Researcher: A loop methionine, touched by several nanobody side chains, marks this site on the beta-barrel domain-containing protein annotated as retrovirus-related Pol polyprotein from transposon TNT 1-94-like.

The target is: MSDITSWVMDTGCGSHICTSMQNLHECRQLTEGEIQLKVGNGALVYALAVGTYSLSLPSGLILHLNNCLFVPSMSRNIISVSCLDKAEFSFIVKDKTLSVFRNDIFYASAKMTNGLYVLDMDTTIYNVDVKRNKPNSLNLAY

The starting nanobody is: QVQLVESGGGLVQAGGSLRLSCAASGSISSNSVWGWYRQAPGKQRELVAAIRGSRLTYYADSVKGRFTLSRDNAKNTVYLQMNSLKPEDTAVYYCNVLARQNYWGQGTQVTVSS

Structure prediction before any mutation:
Amino acid sequence: MSDITSWVMDTGCGSHICTSMQNLHECRQLTEGEIQLKVGNGALVYALAVGTYSLSLPSGLILHLNNCLFVPSMSRNIISVSCLDKAEFSFIVKDKTLSVFRNDIFYASAKMTNGLYVLDMDTTIYNVDVKRNKPNSLNLAY
Amino acid sequence: QVQLVESGGGLVQAGGSLRLSCAASGSISSNSVWGWYRQAPGKQRELVAAIRGSRLTYYADSVKGRFTLSRDNAKNTVYLQMNSLKPEDTAVYYCNVLARQNYWGQGTQVTVSS
């Protein structure tokens, strides 16, 4: 199923990948290793650009995906778990839900849907006291 | 600073053709990515076509075979040739250049009557 607006948390991809460039900023020249990607079935896809993707989360925080590849031919957007791990994010996987934290602050959760952890962008399921989440003018991700 | 000016939009009957142009003021790197997005009322803006440099192109499935994106480096301009237009192609079309910054045009209306 193709859903170009959804984000999948992926442990098998070494790069963040976006399918749209409108939230992509601070773009730089692609390196040789970034131009052509081999995806899970062995097919080759092409990155057109690389930069920082700013993703607004239902928690009120902004997740900045550094070195995010723009690959418009992909069927979905990918958040690389290994890239976030290197940026000192932590994860709890429990009850078919993957939850993302940094410095003990909750950022987002992803529910298992058809075998994939799809980032939940629905603010109504974050039955979270917004008053407890301080406004975050300095949220940064890597 | 880059400014983008779209032109070529208008009203056309289904099955007809239009050619959109997007001209940039100032120098644009040959490695920049030019794209066309469209936004219909009540819908999210969607990527229609993109080109990096002069050769690598992308087309959305909904427009493949009907739309052709080309770049004229000497004129600092990209063109979107839209053939076999359908009412579903009705939208505001935006030119975009992705370089160090993300530049957008003002948009040009394309209306396809049935």
């Amino acid at each position: 199923m193709s859903d170009i607006t959804s984000w999948v948390m992926d442990t098998g991809c070494g790069s963040h990948i976006c399918t749209s460039m409108q939230n992509l900023h601070e773009c730089r020249q692609l390196t040789e290793g970034e131009i052509q990607l081999k995806v899970g079935n062995g097919a080759l896809v092409y990155a057109l650009a690389v930069g920082t993707y700013s993703l607004s989360l239902p928690s009120g925080l902004i997740l900045h995906l550094n070195n995010c590849l723009f690959v418009p031919s992909m069927s979905r957007n990918i958040i690389s778990v290994s890239c976030l791990d290197k940026a000192e994010f932590s994860f709890i996987v429990k009850d078919k839900t993957l939850s993302v934290f940094r410095n003990d602050i909750f950022y987002a959760s992803a529910k298992m849907t058809n075998g994939l952890y799809v980032l939940d962008m629905d603010t109504t399921i974050y039955n979270v006291d917004v008053k407890r989440n301080k406004p975050n003018s300095l949220n940064l991700a890597y | 600073q880059v400014q983008l000016v779209e032109s070529g939009g208008g009203l056309v009957q289904a099955g007809g053709s239009l050619r959109l142009s997007c001209a940039a003021s100032g120098s644009i790197s040959s490695n920049s990515v030019w794209g066309w997005y469209r936004q219909a009322p009540g819908k999210q803006r969607e990527l229609v076509a993109a080109i990096r440099g002069s050769r690598l192109t992308y087309y959305a499935d909904s427009v493949k075979g009907r739309f052709t994106l080309s770049r004229d480096n000497a004129k600092n301009t990209v063109y979107l040739q839209m053939n076999s237009l359908k009412p579903e192609d009705t939208a505001v079309y935006y030119c975009n250049v992705l370089a160090r910054q993300n530049y957008w045009g003002q948009g040009t209306q394309v209306t396809v009557s049935s």

Modeller: Structures and outcomes here all come from computation, not measurement. Numbering is sequential along each chain, with no antibody scheme.

Researcher: The binder's Ala50, in CDR2, grazes target Leu48. How does tryptophan in place of Ala50 affect complex formation?

Modeller: Complex formation is predicted to be disfavoured. No reliable pose emerges, perhaps because the large ring has no room.

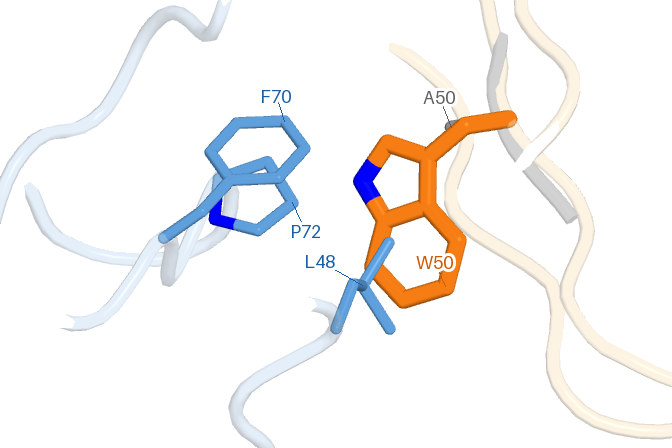
Tryptophan (orange) in place of Ala50 (gray), overlaid on the earlier pose, with target Leu48, Phe70 and Pro72 (blue). In every panel, a dashed line is a polar contact in that particular model; the text counts only contacts that most of the models share.

Researcher: Arg52, in CDR2, lies against target Leu30 and Leu48. Would leucine in place of Arg52 make a poorer binder?

Modeller: No, a far better one is predicted, and it becomes the working design. Leu52 keeps both contacts and adds target Glu32, which also hydrogen-bonds to the binder's backbone at Arg55 and Leu56. A nonpolar side chain probably suits those target leucines better than a charged one.

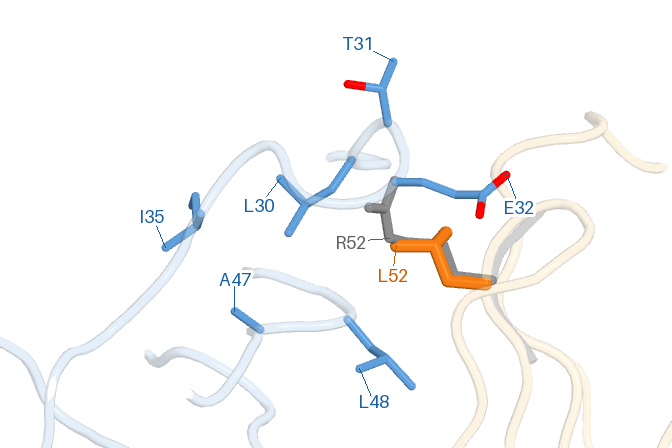
Leucine in place of Arg52, with target Leu30, Glu32 and Leu48.

Researcher: CDR1's Asn31 touches target Leu30 and Thr31. Histidine in place of Asn31: gain, loss or wash?

Modeller: A large predicted loss, with no dependable pose. The ring may be too bulky beside this target loop.

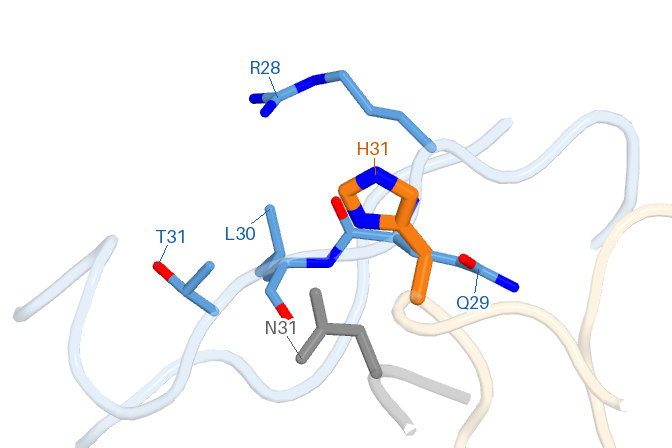
Histidine in place of Asn31, overlaid on the earlier pose, with target Leu30 and Thr31.

Researcher: Val33, in CDR1, rests on target Met21 and Leu48. What's the verdict on tyrosine in place of Val33?

Modeller: Unfavourable, with much weaker predicted binding. Tyrosine adds target Phe70 and a backbone hydrogen bond to Gln29, but binder Asn31 and Leu52 both lose target Leu30. Its bulk may displace its neighbours.

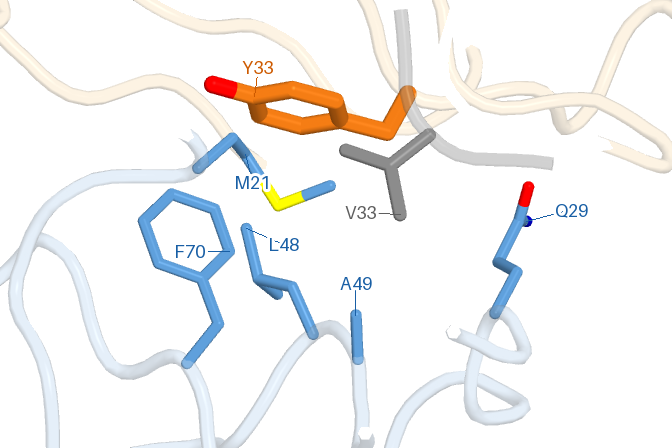
Tyrosine in place of Val33, with target Met21, Gln29, Leu48 and Phe70.

Researcher: CDR1's Gly35 just brushes target Met21. With lysine in place of Gly35, does binding go down?

Modeller: Yes, predicted binding drops sharply, and the pose is uncertain. A long, charged chain probably crowds the methionine.

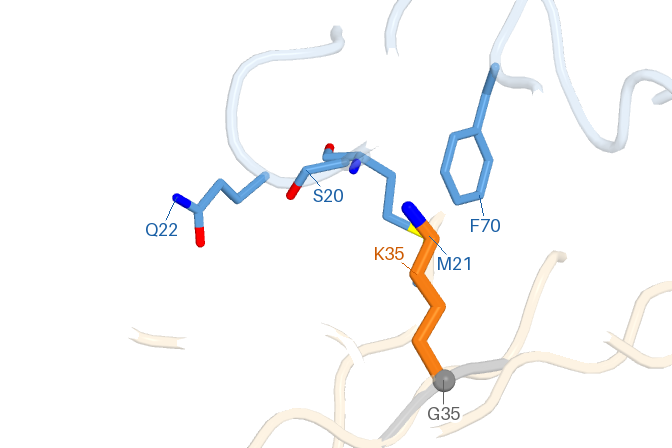
Lysine in place of Gly35, overlaid on the earlier pose, with target Met21 and Phe70.

Researcher: Tyr58, in CDR2, sits against target Pro72 and Ser73. What does glutamine in place of Tyr58 do to complex formation?

Modeller: It is predicted to be disfavoured. Glutamine keeps those contacts, reaches target Leu48 and hydrogen-bonds to Tyr46 and Ser73, while binder Asn31 loses target Leu30. The contacts don't readily explain the decline.

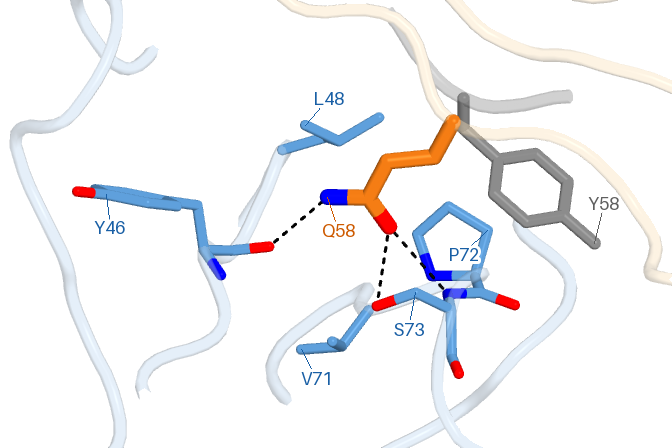
Glutamine in place of Tyr58, with target Tyr46, Pro72 and Ser73.

Researcher: Suppose we have serine in place of Tyr58, at that same proline and serine of the target. Is the binder poorer?

Modeller: No, it is predicted to be better, so serine joins Leu52 in the working design. Ser58 touches only target Pro72, while binder Asn31 gains target Gln29 and binder Arg100 gains target Glu26. A small residue here may let the other loops settle.

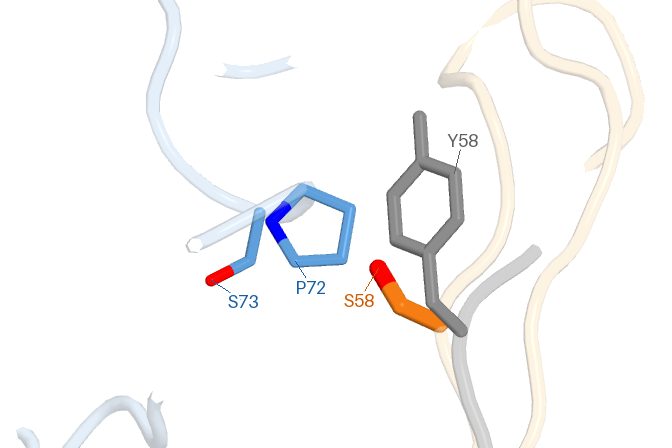
Serine in place of Tyr58, with target Pro72 and Ser73.

Researcher: CDR2's Leu56 contacts target Glu32, Tyr46 and Leu48, with a backbone hydrogen bond to Glu32. Is tyrosine in place of Leu56 a gain, loss or wash?

Modeller: A predicted loss. Tyrosine picks up target Gly33 but gives up Leu48 and that backbone bond, and binder Arg55 loses its salt bridge to target Glu32. The ring seems to fit less well than leucine.

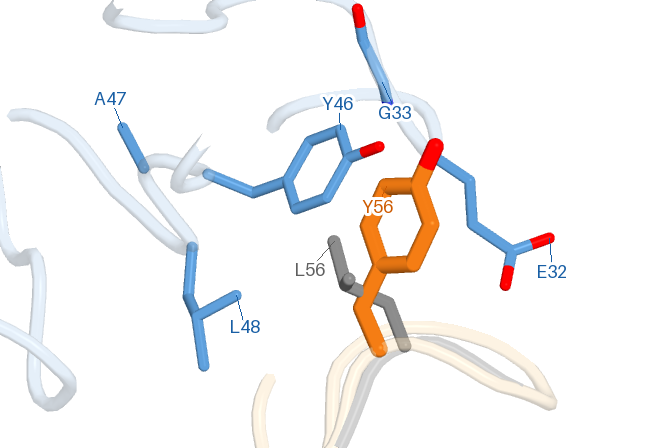
Tyrosine in place of Leu56, with target Glu32, Gly33 and Tyr46.

Researcher: Asn31 now meets target Gln29, Leu30 and Thr31. What's the verdict on leucine in place of Asn31?

Modeller: Strongly unfavourable for predicted binding, with no trustworthy pose. Since histidine also fares badly, the position may need something both compact and polar.

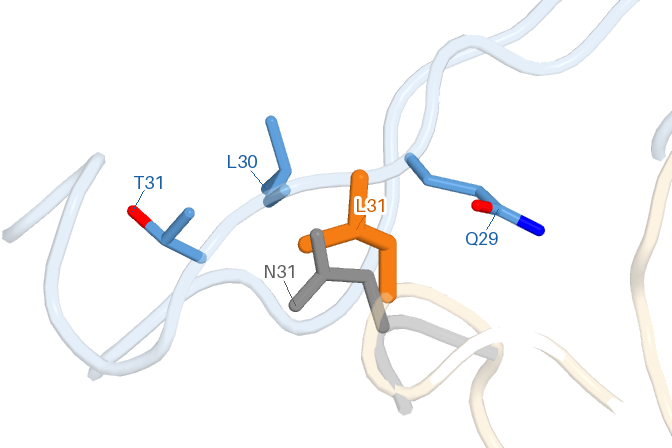
Leucine in place of Asn31, overlaid on the earlier pose, with target Gln29, Leu30 and Thr31.

Researcher: Val33 still touches target Met21 and Leu48. Does isoleucine in place of Val33 lower binding?

Modeller: Yes, modelled binding falls steeply. Isoleucine keeps target Leu48 but trades Met21 for Gln29, and binder Ser29 loses its hydrogen bond to that glutamine. As with tyrosine, extra volume probably shifts CDR1.

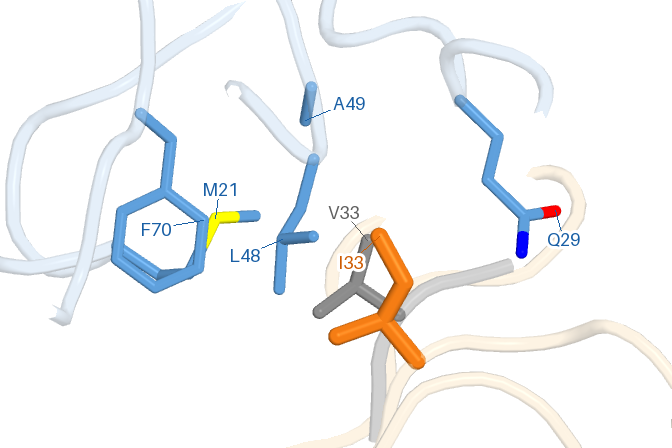
Isoleucine in place of Val33, with target Met21, Gln29 and Leu48.

Researcher: How does complex formation respond to valine in place of Leu56, which spans target Glu32, Tyr46 and Leu48?

Modeller: It is predicted to be strongly disfavoured, and no clear pose emerges. Valine is shorter and branches nearer the backbone, so it may fail to bridge that patch.

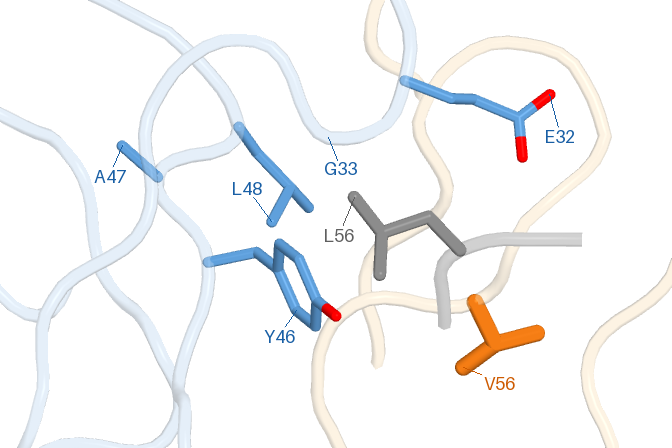
Valine in place of Leu56, overlaid on the earlier pose, with target Glu32, Tyr46 and Leu48.

Researcher: Leu98, in CDR3, nestles against target Met21 and Cys27. Would glycine in place of Leu98 give a poorer binder?

Modeller: Yes, a far poorer one is predicted, without a reliable pose. Removing the side chain probably leaves a gap beside the methionine and loosens the loop.

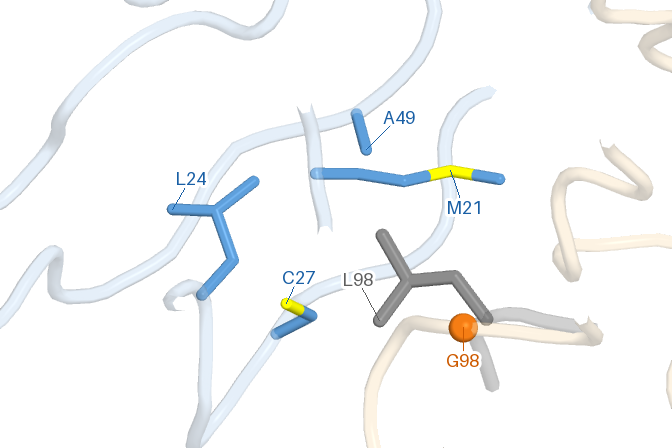
Glycine in place of Leu98, overlaid on the earlier pose, with target Met21 and Cys27.

Researcher: CDR3's Asn102 hydrogen-bonds to the target backbone at Met21, Gln22 and Leu24. Valine in place of Asn102: gain, loss or wash?

Modeller: A computed loss. Valine only skims target Met21 and Leu24. Its side chain cannot form hydrogen bonds, which is the likely cause.

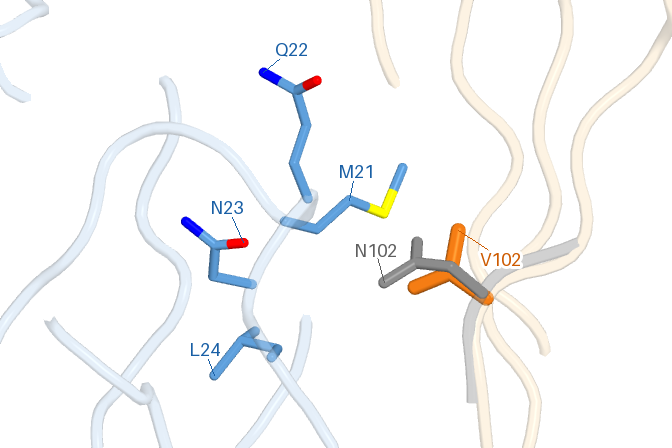
Valine in place of Asn102, with target Met21, Gln22 and Leu24.

Researcher: And the verdict on glutamine in place of Asn102, at that same stretch of target backbone?

Modeller: Favourable: predicted binding improves, and the working design takes this mutation. Gln102 bonds to the backbone of target Met21 and Leu24 and rests against the methionine, although binder Val33 loses its contact there. The longer side chain plausibly adds packing while preserving the amide's bonding.

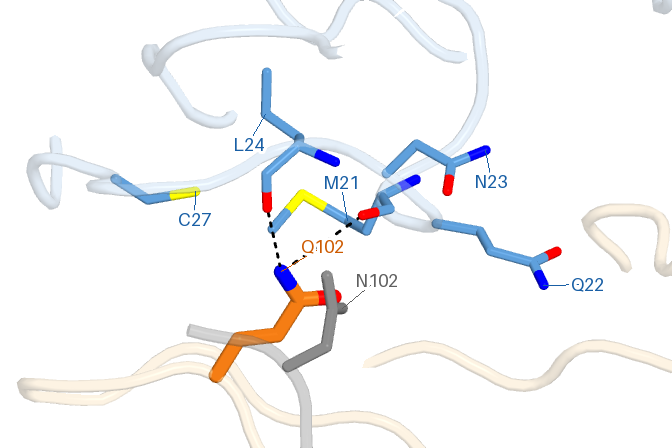
Glutamine in place of Asn102, with target Met21 and Leu24.

Researcher: Leu56 still lies on target Glu32, Tyr46 and Leu48. With tryptophan in place of Leu56, does binding go down?

Modeller: Yes, it is predicted to drop. Tryptophan hydrogen-bonds to target Glu32 and touches Gly33 and Tyr46. Like tyrosine, it loses target Leu48, suggesting that shape matters more here than added surface.

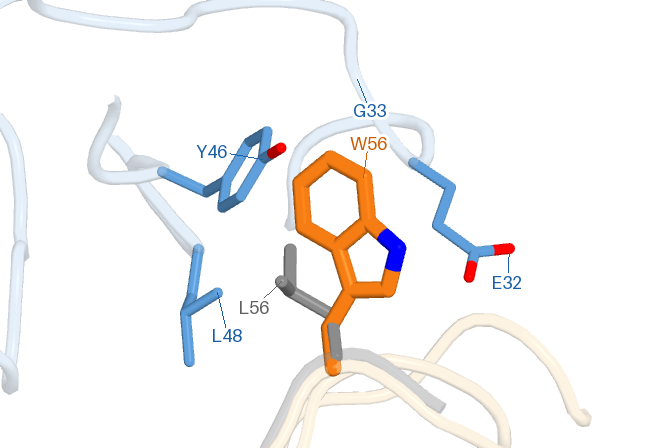
Tryptophan in place of Leu56, with target Glu32, Gly33, Tyr46 and Leu48.

Researcher: Which design comes out best overall?

Modeller: The one carrying leucine in place of Arg52, serine in place of Tyr58 and glutamine in place of Asn102. It is predicted to bind far better than the start, with a confidently modelled interface.

Its sequence is: QVQLVESGGGLVQAGGSLRLSCAASGSISSNSVWGWYRQAPGKQRELVAAILGSRLTSYADSVKGRFTLSRDNAKNTVYLQMNSLKPEDTAVYYCNVLARQQYWGQGTQVTVSS

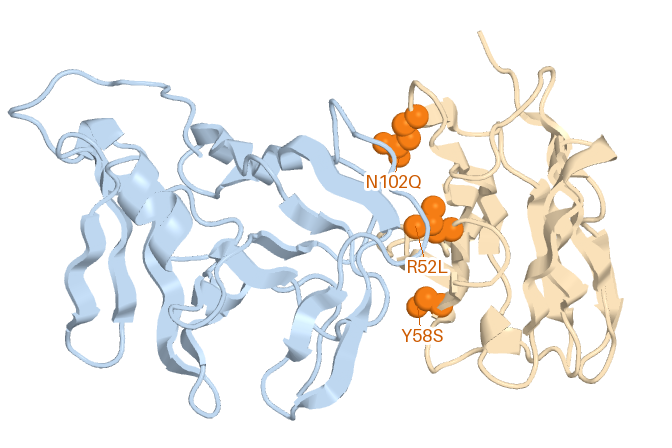
The final complex, with the target pale blue, the binder pale orange and the changed side chains as orange spheres.

Researcher: What does this target want from a binder?

Modeller: The predictions favour leucines at binder positions 52 and 56, covering target Leu30, Tyr46 and Leu48 while the nearby binder backbone bonds to target Glu32. Around target Met21, they favour nonpolar packing from binder Leu98 and an amide at 102, preferably glutamine, that reaches the target backbone. At binder position 58, serine is preferred to tyrosine or glutamine. Framework Tyr37 and Trp104 also contact the Met21 loop, though no mutation tests them.

They argue against enlarging binder Val33, Gly35 or Ala50, replacing Asn31 with histidine or leucine, and putting valine or a large aromatic at 56. Glycine at 98 and valine at 102 are also disfavoured, and extra contacts alone do not ensure better predicted binding.